Target, a bacterial DUF4258 domain-containing protein: MTNAQPIAHYRISEHARNEMSRRQISESEITSVLAAPEQVEIVREGRAVYQSRFQIGDPPKLYLVRVFVDVDVIPPVVVTVYRTSKVAKYWGKE

Starting binder, a nanobody of 122 residues: QLQLVESGGGLVQPGGSLRLSCEASGFTSGIVGMGWYRQAPGKQRELVAFITLEGGPRYADSVKGRFTISRDNAKNTVYLQMNSLRPEDTAIYYCATLVILNRGVYTTYLYWGKGTPVTVSS

Computed backbone of the complex, before any changes:
């Protein structure tokens, strides 16, 4: 389990909202990933990606939802999001 | 008043099955997902399974393939079907509900039930 700090207080940027709409990623998915992330990776100073795996569709297929957050501002800001089927590419071992 | 009521826990032999249920009441809006956490003695509370209104379920690696979370949208109820139970699944299982408030800044709250004990022992 990563030593991730949940994010319970945040804003969503206009760009991220546009991406959510275009990709049909809901506020509830963003909230779930930030409140209970499976993994958190620092992608650069001040920016982290919070991610969790979801089973989506019928039949269910495994996807990774990645939520990019600027954590060096108060409140933290979700700057972009995406969903990918390439889970192994982004999934950390620890 | 806000309440999460768990049921279905108990004593079961290894290899057995249990079905937990949790009904959320008193929540008027803002629920974004519901799920199950568990806590064994001396250990931290850990996520077992979680399901959002729009997203699919999530599972801890230790239970994937054995446990299935589902929900009844009409009743704000979630279920956890627990198959192939092992002694290491012994814990108190807590229902959890994730609620969001948006006033330009998002604030989330995680509400907990009182827990239902599950013991897997021969």
């Amino acid at each position: 389990m990563t030593n991730a700090q949940p994010i319970a207080h945040y804003r969503i940027s206009e760009h991220a909202r546009n991406e959510m709409s275009r990709r049909q990623i809901s506020e509830s998915e963003i909230t779930s990933v930030l409140a209970a992330p499976e993994q958190v990776e620092i992608v650069r100073e001040g920016r982290a990606v919070y991610q969790s795996r979801f089973q989506i569709g019928d039949p269910p297929k495994l996807y990774l939802v990645r939520v990019f957050v600027d954590v060096d501002v108060i409140p933290p800001v979700v700057v972009t999001v995406y969903r990918t089927s390439k889970v192994a590419k982004y999934w950390g071992k620890e | 008043q806000l309440q999460l009521v768990e049921s279905g826990g108990g004593l079961v032999q290894p290899g057995g099955s249990l079905r937990l249920s949790c009904e959320a009441s008193g929540f008027t809006s803002g629920i974004v997902g519901m799920g199950w956490y568990r806590q064994a003695p001396g250990k931290q509370r850990e996520l077992v399974a979680f399901i959002t209104l729009e997203g699919g379920p999530r599972y801890a690696d230790s239970v994937k393939g054995r446990f299935t979370i589902s929900r009844d949208n009409a009743k704000n109820t979630v279920y956890l079907q627990m198959n192939s139970l092992r002694p290491e699944d012994t814990a108190i299982y807590y229902c959890a509900t994730l609620v969001i408030l948006n006033r330009g800044v998002y604030t989330t709250y995680l509400y907990w039930g009182k827990g239902t004990p599950v013991t897997v022992s021969s």

The site had three parts. In the middle lay a target helix bearing E27, S28, T31, S32 and A35, which met residues from all three CDRs. On one side, the target strand from S52 to I56 paired with CDR2, and on the other, the target segment from A8 to I12 paired with CDR3. Both chains are numbered sequentially, without an antibody numbering scheme. All structures and binding outcomes were computed, and none was measured at the bench.

The starting design served as the current lead when the first round introduced R58N in CDR2. The arginine had hydrogen-bonded to the target's S32 and S52 side chains and to the backbone of S32 and A36, while resting against A36, S52 and F54. In terms of predicted binding, R58N was a step backward. The variant could not be placed reliably on the target, so its contacts were unknown. Asparagine was probably too short to bridge helix and strand as arginine had.

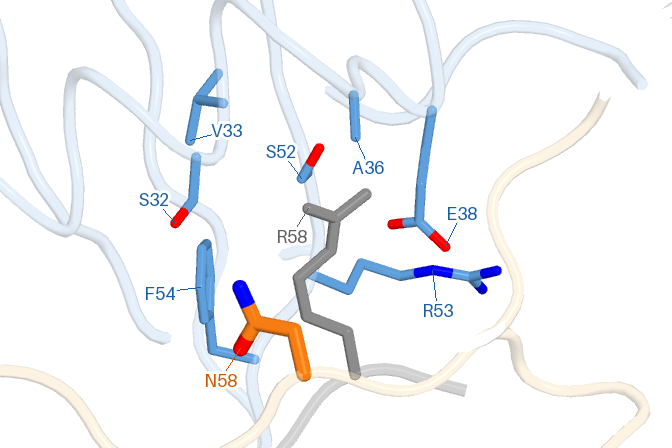
R58N near target S32, A36, S52 and F54, with the old side chain in gray, the new one in orange and target residues in blue. The close-ups each come from a single predicted structure, whose polar contacts are dashed; some don't hold up in repeat predictions, and the text doesn't count them.

Round two made the replacement V105G in CDR3, where valine had nestled among target H9, Y10, R11 and P75. As far as modelled binding went, the change was detrimental, and no dependable arrangement of the complex emerged. Glycine presumably left that surface uncovered and may also have loosened the loop.

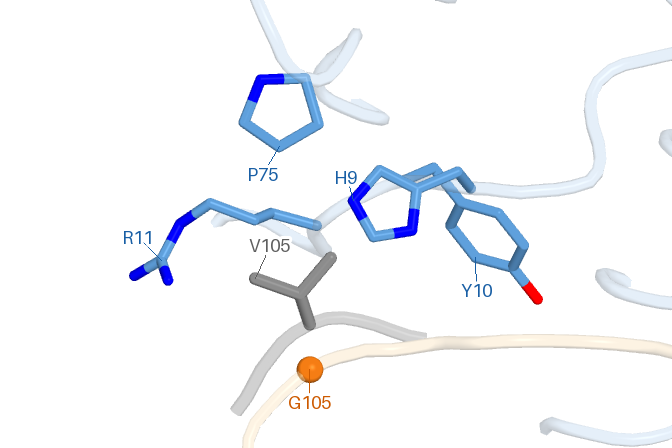
V105G overlaid on the current lead's pose, with target H9, Y10, R11 and P75.

Round three tried G104Q/V105P, changing the same valine together with a glycine that had only grazed target R11. The pair was expected to weaken the complex, and its binding geometry was uncertain. Proline may have distorted the backbone next to the pairing of binder Y106 with target Y10, although the loss of a flexible glycine could also have contributed.

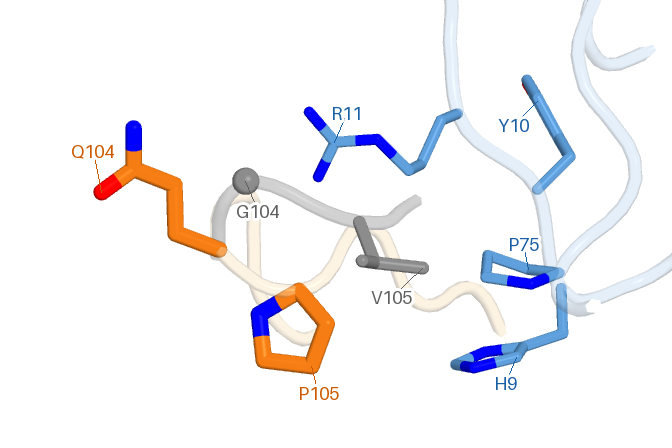
G104Q/V105P overlaid on the current lead's pose, with target H9, Y10, R11 and P75.

Round four placed V32Q in CDR1, where valine had lain against S28 and T31 of the target helix. In computed binding, the variant fell behind the current lead, and it had no well-defined position on the target. A longer, polar side chain may have been hard to accommodate so close to the helix.

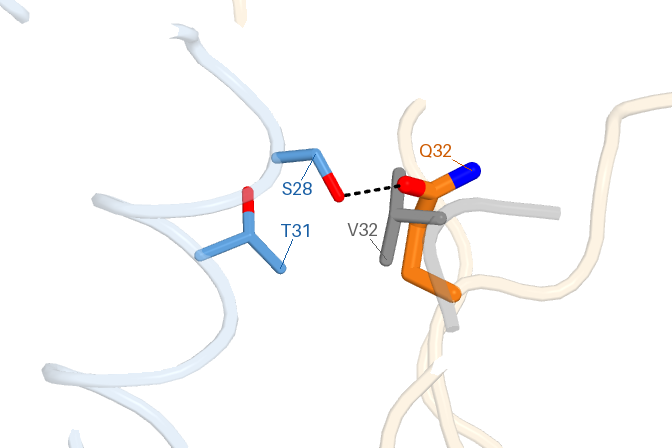
V32Q beside target S28 and T31.

Round five tested R58K, exchanging the arginine that linked target S32, A36, S52 and F54 for another cation. The predicted effect on binding was unfavorable, and the new contacts could not be established. Taken with R58N, this suggested that neither polarity nor charge was enough. Arginine's flat guanidinium group can donate hydrogen bonds across a wider span than lysine's amine.

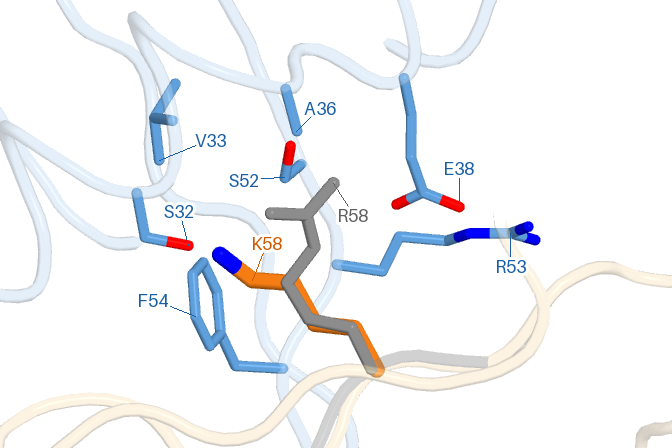
R58K overlaid on the current lead's pose, with target S32, A36, S52 and F54.

Round six introduced E54R in CDR2. The glutamate had leaned on target S26 and hydrogen-bonded to S26 and S28. The replacement was expected to make the complex less stable, and it gave no trustworthy structure. A carboxylate can accept hydrogen bonds from serines and generally suits the start of a helix, so arginine was probably a poor chemical match.

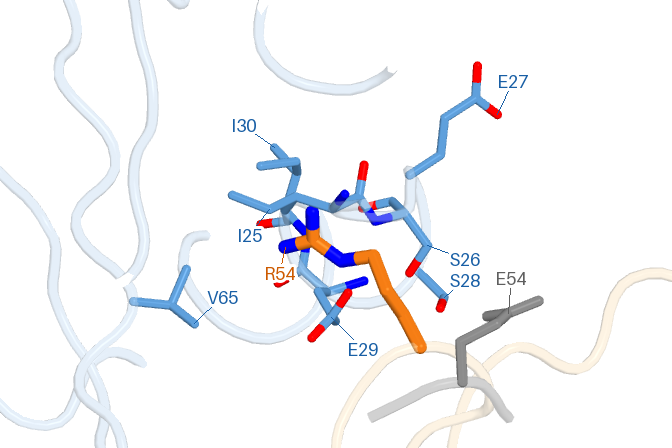
E54R overlaid on the current lead's pose, with target S26, E27, S28 and E29.

Round seven, E54K/Y59T, replaced that serine-bound glutamate along with a CDR2 tyrosine that had rested on target Q55. In terms of predicted binding, the variant lost ground to the current lead, and its placement remained unresolved. The result was consistent with a cation being unwelcome near target E27 and E29, but the share due to Y59T could not be separated.

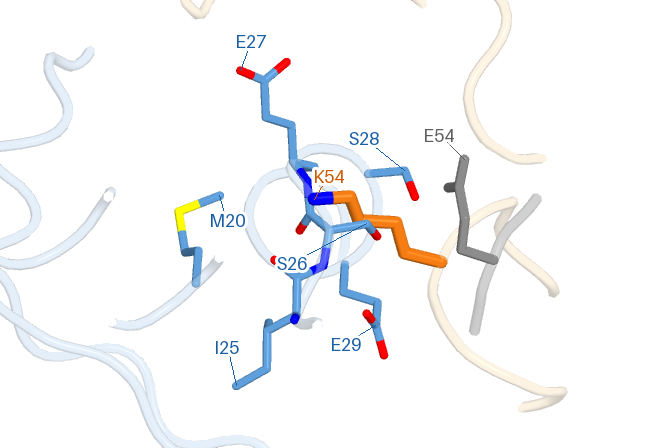
E54K overlaid on the current lead's pose, with target S26, E27, S28 and E29.

Round eight made V105T at the valine that touched target H9, Y10, R11 and P75. For modelled binding this was detrimental, again without a reliable view of the interface. Threonine has nearly the shape of valine but carries a hydroxyl in place of a methyl group, so nonpolar character appeared to matter here. The starting design remained the current lead.

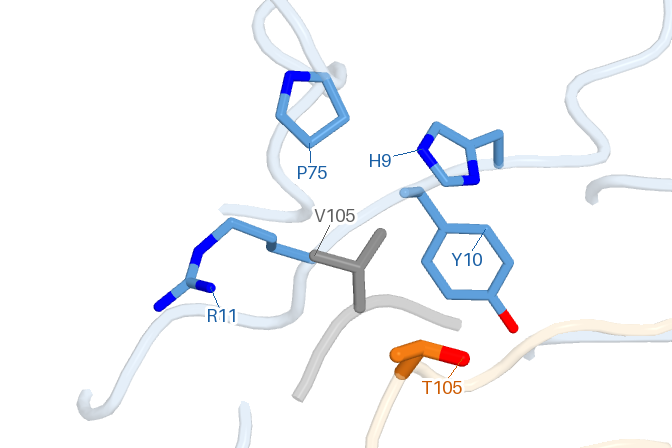
V105T overlaid on the current lead's pose, with target H9, Y10, R11 and P75.

Round nine brought P57T to CDR2, where proline had lain against target Q55 and shared a main-chain hydrogen bond with it. The replacement was expected to strengthen the complex greatly, and it was carried forward in the current lead. Threonine kept the main-chain pairing and added a side-chain hydrogen bond to the backbone of Q55. Removing proline also restores a backbone NH and relaxes a constrained geometry, which plausibly suited the edge of the target strand.

Other contacts shifted as well. The backbone of binder V32 bonded to target S28, binder T52 met target F54, and binder I100 moved from target T31 to E27. Binder R58 lost its bond to the backbone of target S32, and binder V105 drew away from target Y10.

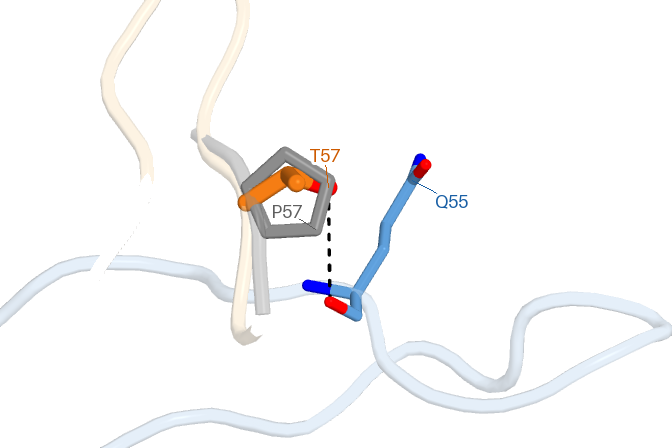
P57T beside target Q55.

Round ten tested R103Y/Y106I in CDR3. In the current lead, R103 had formed a salt bridge with target E27. Y106 had hydrogen-bonded to E27, lain against Y10, I12 and E27, and used its backbone to bond with H9 and Y10. In terms of computed binding, the pair was a step backward. Y103 found no lasting partner, while I106 kept the pairing with Y10 and contact with Y10 and I12 but lost E27 and H9. A poorer hold on E27 was a likely cause, though neither replacement was tested alone.

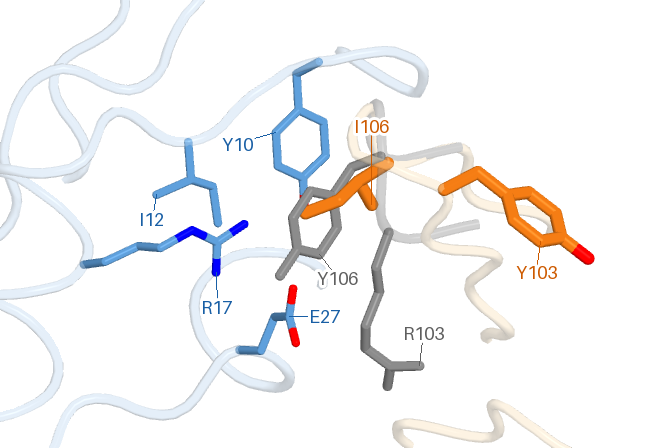
R103Y/Y106I with target Y10, I12, R17 and E27.

Round eleven introduced G55M/V105Q. The CDR2 glycine had brushed target Q55 and I56, and the valine had covered target H9, R11 and P75. As far as predicted binding went, the combination was harmful. M55 only skimmed Q55, Q105 retained R11 and P75 but left H9, and the bond from binder V32 to target S28 disappeared. This fitted a preference for a compact, nonpolar residue at binder position 105, although a cost from methionine could not be excluded.

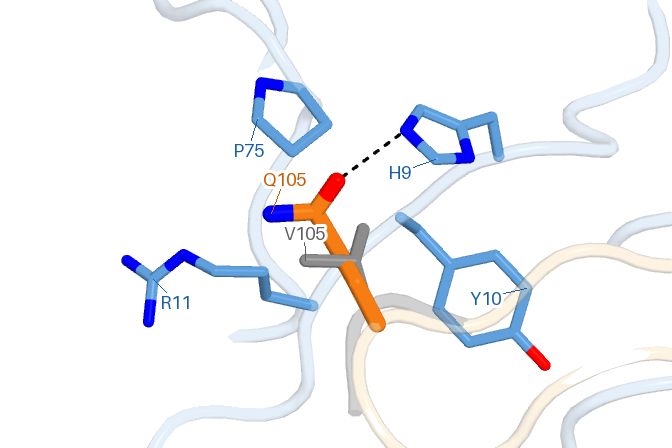
V105Q with target H9, Y10, R11 and P75.

Round twelve made F50N in CDR2, where the phenyl ring had rested on target S32. The replacement was expected to weaken the complex. Asparagine scarcely reached S32, and binder I100 and R103 both parted from target E27, breaking the salt bridge. New contacts of binder L53, I100 and V105 with target S28, T31 and Y10, respectively, apparently did not compensate. The ring may have helped set how the nanobody sat against the helix.

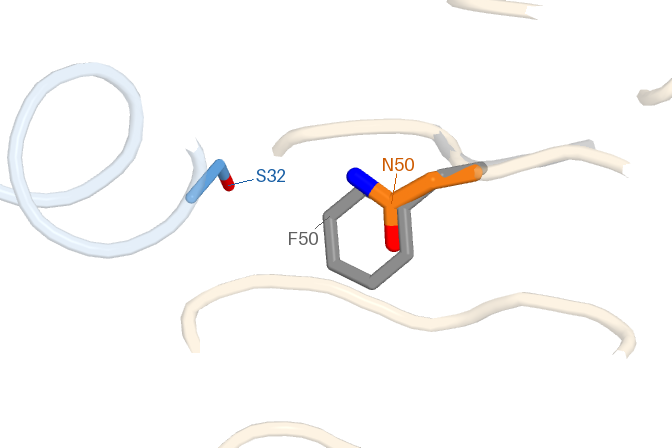
F50N beside target S32.

Round thirteen tried E54D/L98I. The glutamate had touched and hydrogen-bonded to target S26, and the CDR3 leucine had lain across target T31, S32 and A35. In modelled binding, the variant ranked below the current lead. Aspartate bonded to S26 and S28 but sat near the negative charge of target E29, while isoleucine made only glancing contact with the helix. Among other shifts, binder F50 left target S32. Charge repulsion, looser packing or both could have accounted for the result.

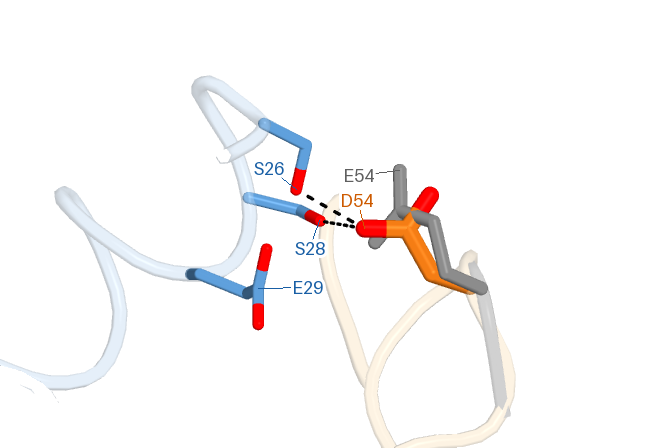
E54D with target S26, S28 and E29.

Round fourteen introduced L53I/T57M in CDR2. The leucine had hardly reached target S28, and the threonine had bonded to the backbone of target Q55 through both main chain and side chain. As far as predicted binding went, the pair was beneficial, and both replacements passed into the current lead. I53 remained marginal at S28, while M57 kept the main-chain pairing and laid its side chain against Q55. Binder R58 gained bonds to the backbone and side chain of target S32, and binder Y59 returned to Q55, although binder T52 left target F54. Neither replacement could be credited alone, but threonine's hydroxyl appeared dispensable, supporting the idea that the earlier gain came largely from removing proline.

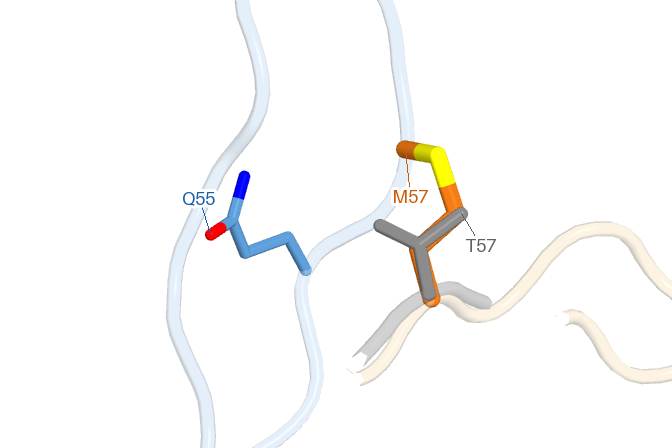
T57M beside target Q55.

Round fifteen tested R58K/L98G. The arginine had spanned target S32, A36, S52 and F54, and the leucine had covered target T31, S32 and A35. The pair was expected to give a weaker complex than the current lead. Lysine retained the bonds to S32 and A36 and contact with F54 but lost S52, and glycine made no persistent contact. The salt bridge from binder R103 to target E27 also vanished. R58K had already fared poorly alone in the starting design, and uncovering the helix may have added to the cost.

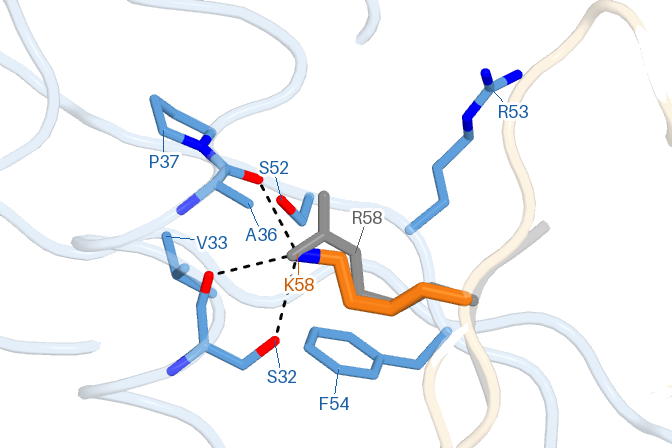
R58K with target S32, A36, S52 and F54.

Round sixteen made R58M, replacing the arginine that bonded to target S32, A36 and S52 and rested on F54. In terms of predicted binding, it was a step backward from the current lead. Methionine kept only the contact with F54. Binder Y106 gained target R17, but binder V32 lost its bond to target S28, and binder F50 and T52 lost touch with the helix. A long nonpolar chain apparently could imitate arginine's stem but not its hydrogen-bonding tip.

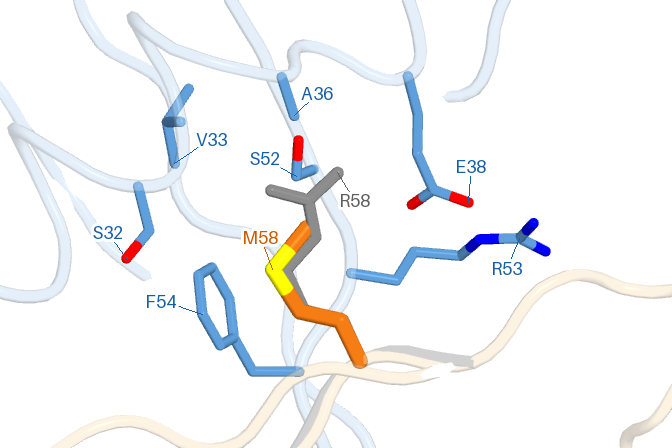
R58M with target S32, A36, S52 and F54.

The best design of the series was that of round fourteen, which differed from the start by L53I/P57M. It ranked far above the starting design in predicted binding, and its interface was modelled with confidence.

Its sequence was: QLQLVESGGGLVQPGGSLRLSCEASGFTSGIVGMGWYRQAPGKQRELVAFITIEGGMRYADSVKGRFTISRDNAKNTVYLQMNSLRPEDTAIYYCATLVILNRGVYTTYLYWGKGTPVTVSS

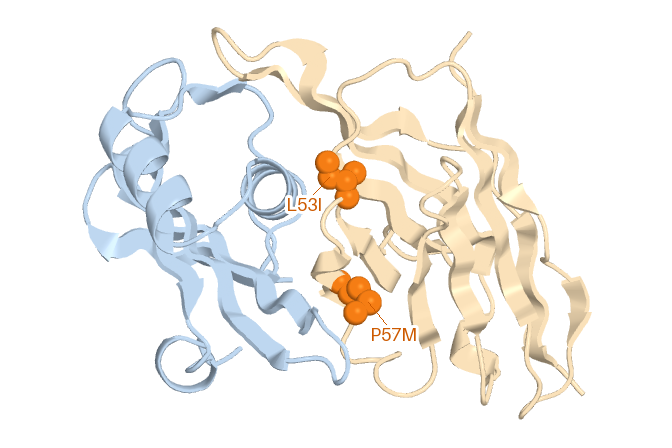
The whole final complex, with the target in pale blue, the binder in pale orange and the side chains of binder I53 and M57 as orange spheres.

Overall, the predictions favored a binder that paired its backbone with the target on both sides of the helix and fitted closely against the helix itself. In CDR2, the clearest gain came from replacing proline at position 57, opposite target Q55, where threonine served well and methionine, accompanied by I53, served better. Binder position 58 favored arginine to join target S32 and A36 to S52 and F54, and asparagine, lysine and methionine all fell short. Position 54 favored glutamate facing target S26 and S28, and position 50 favored phenylalanine over asparagine against target S32.

Elsewhere on the binder, the predictions favored compact, nonpolar valines at position 32, against the helix, and at position 105, against target H9, R11 and P75. Evidence from paired replacements, and therefore less certain, supported keeping L98 on the helix and both R103 and Y106 on target E27. The changes they argued against were a positive charge at binder position 54, a polar side chain at 32 or 105, and a loss of bulk where the binder lay close to the target. Even replacements as conservative as R58K and V105T carried a predicted cost.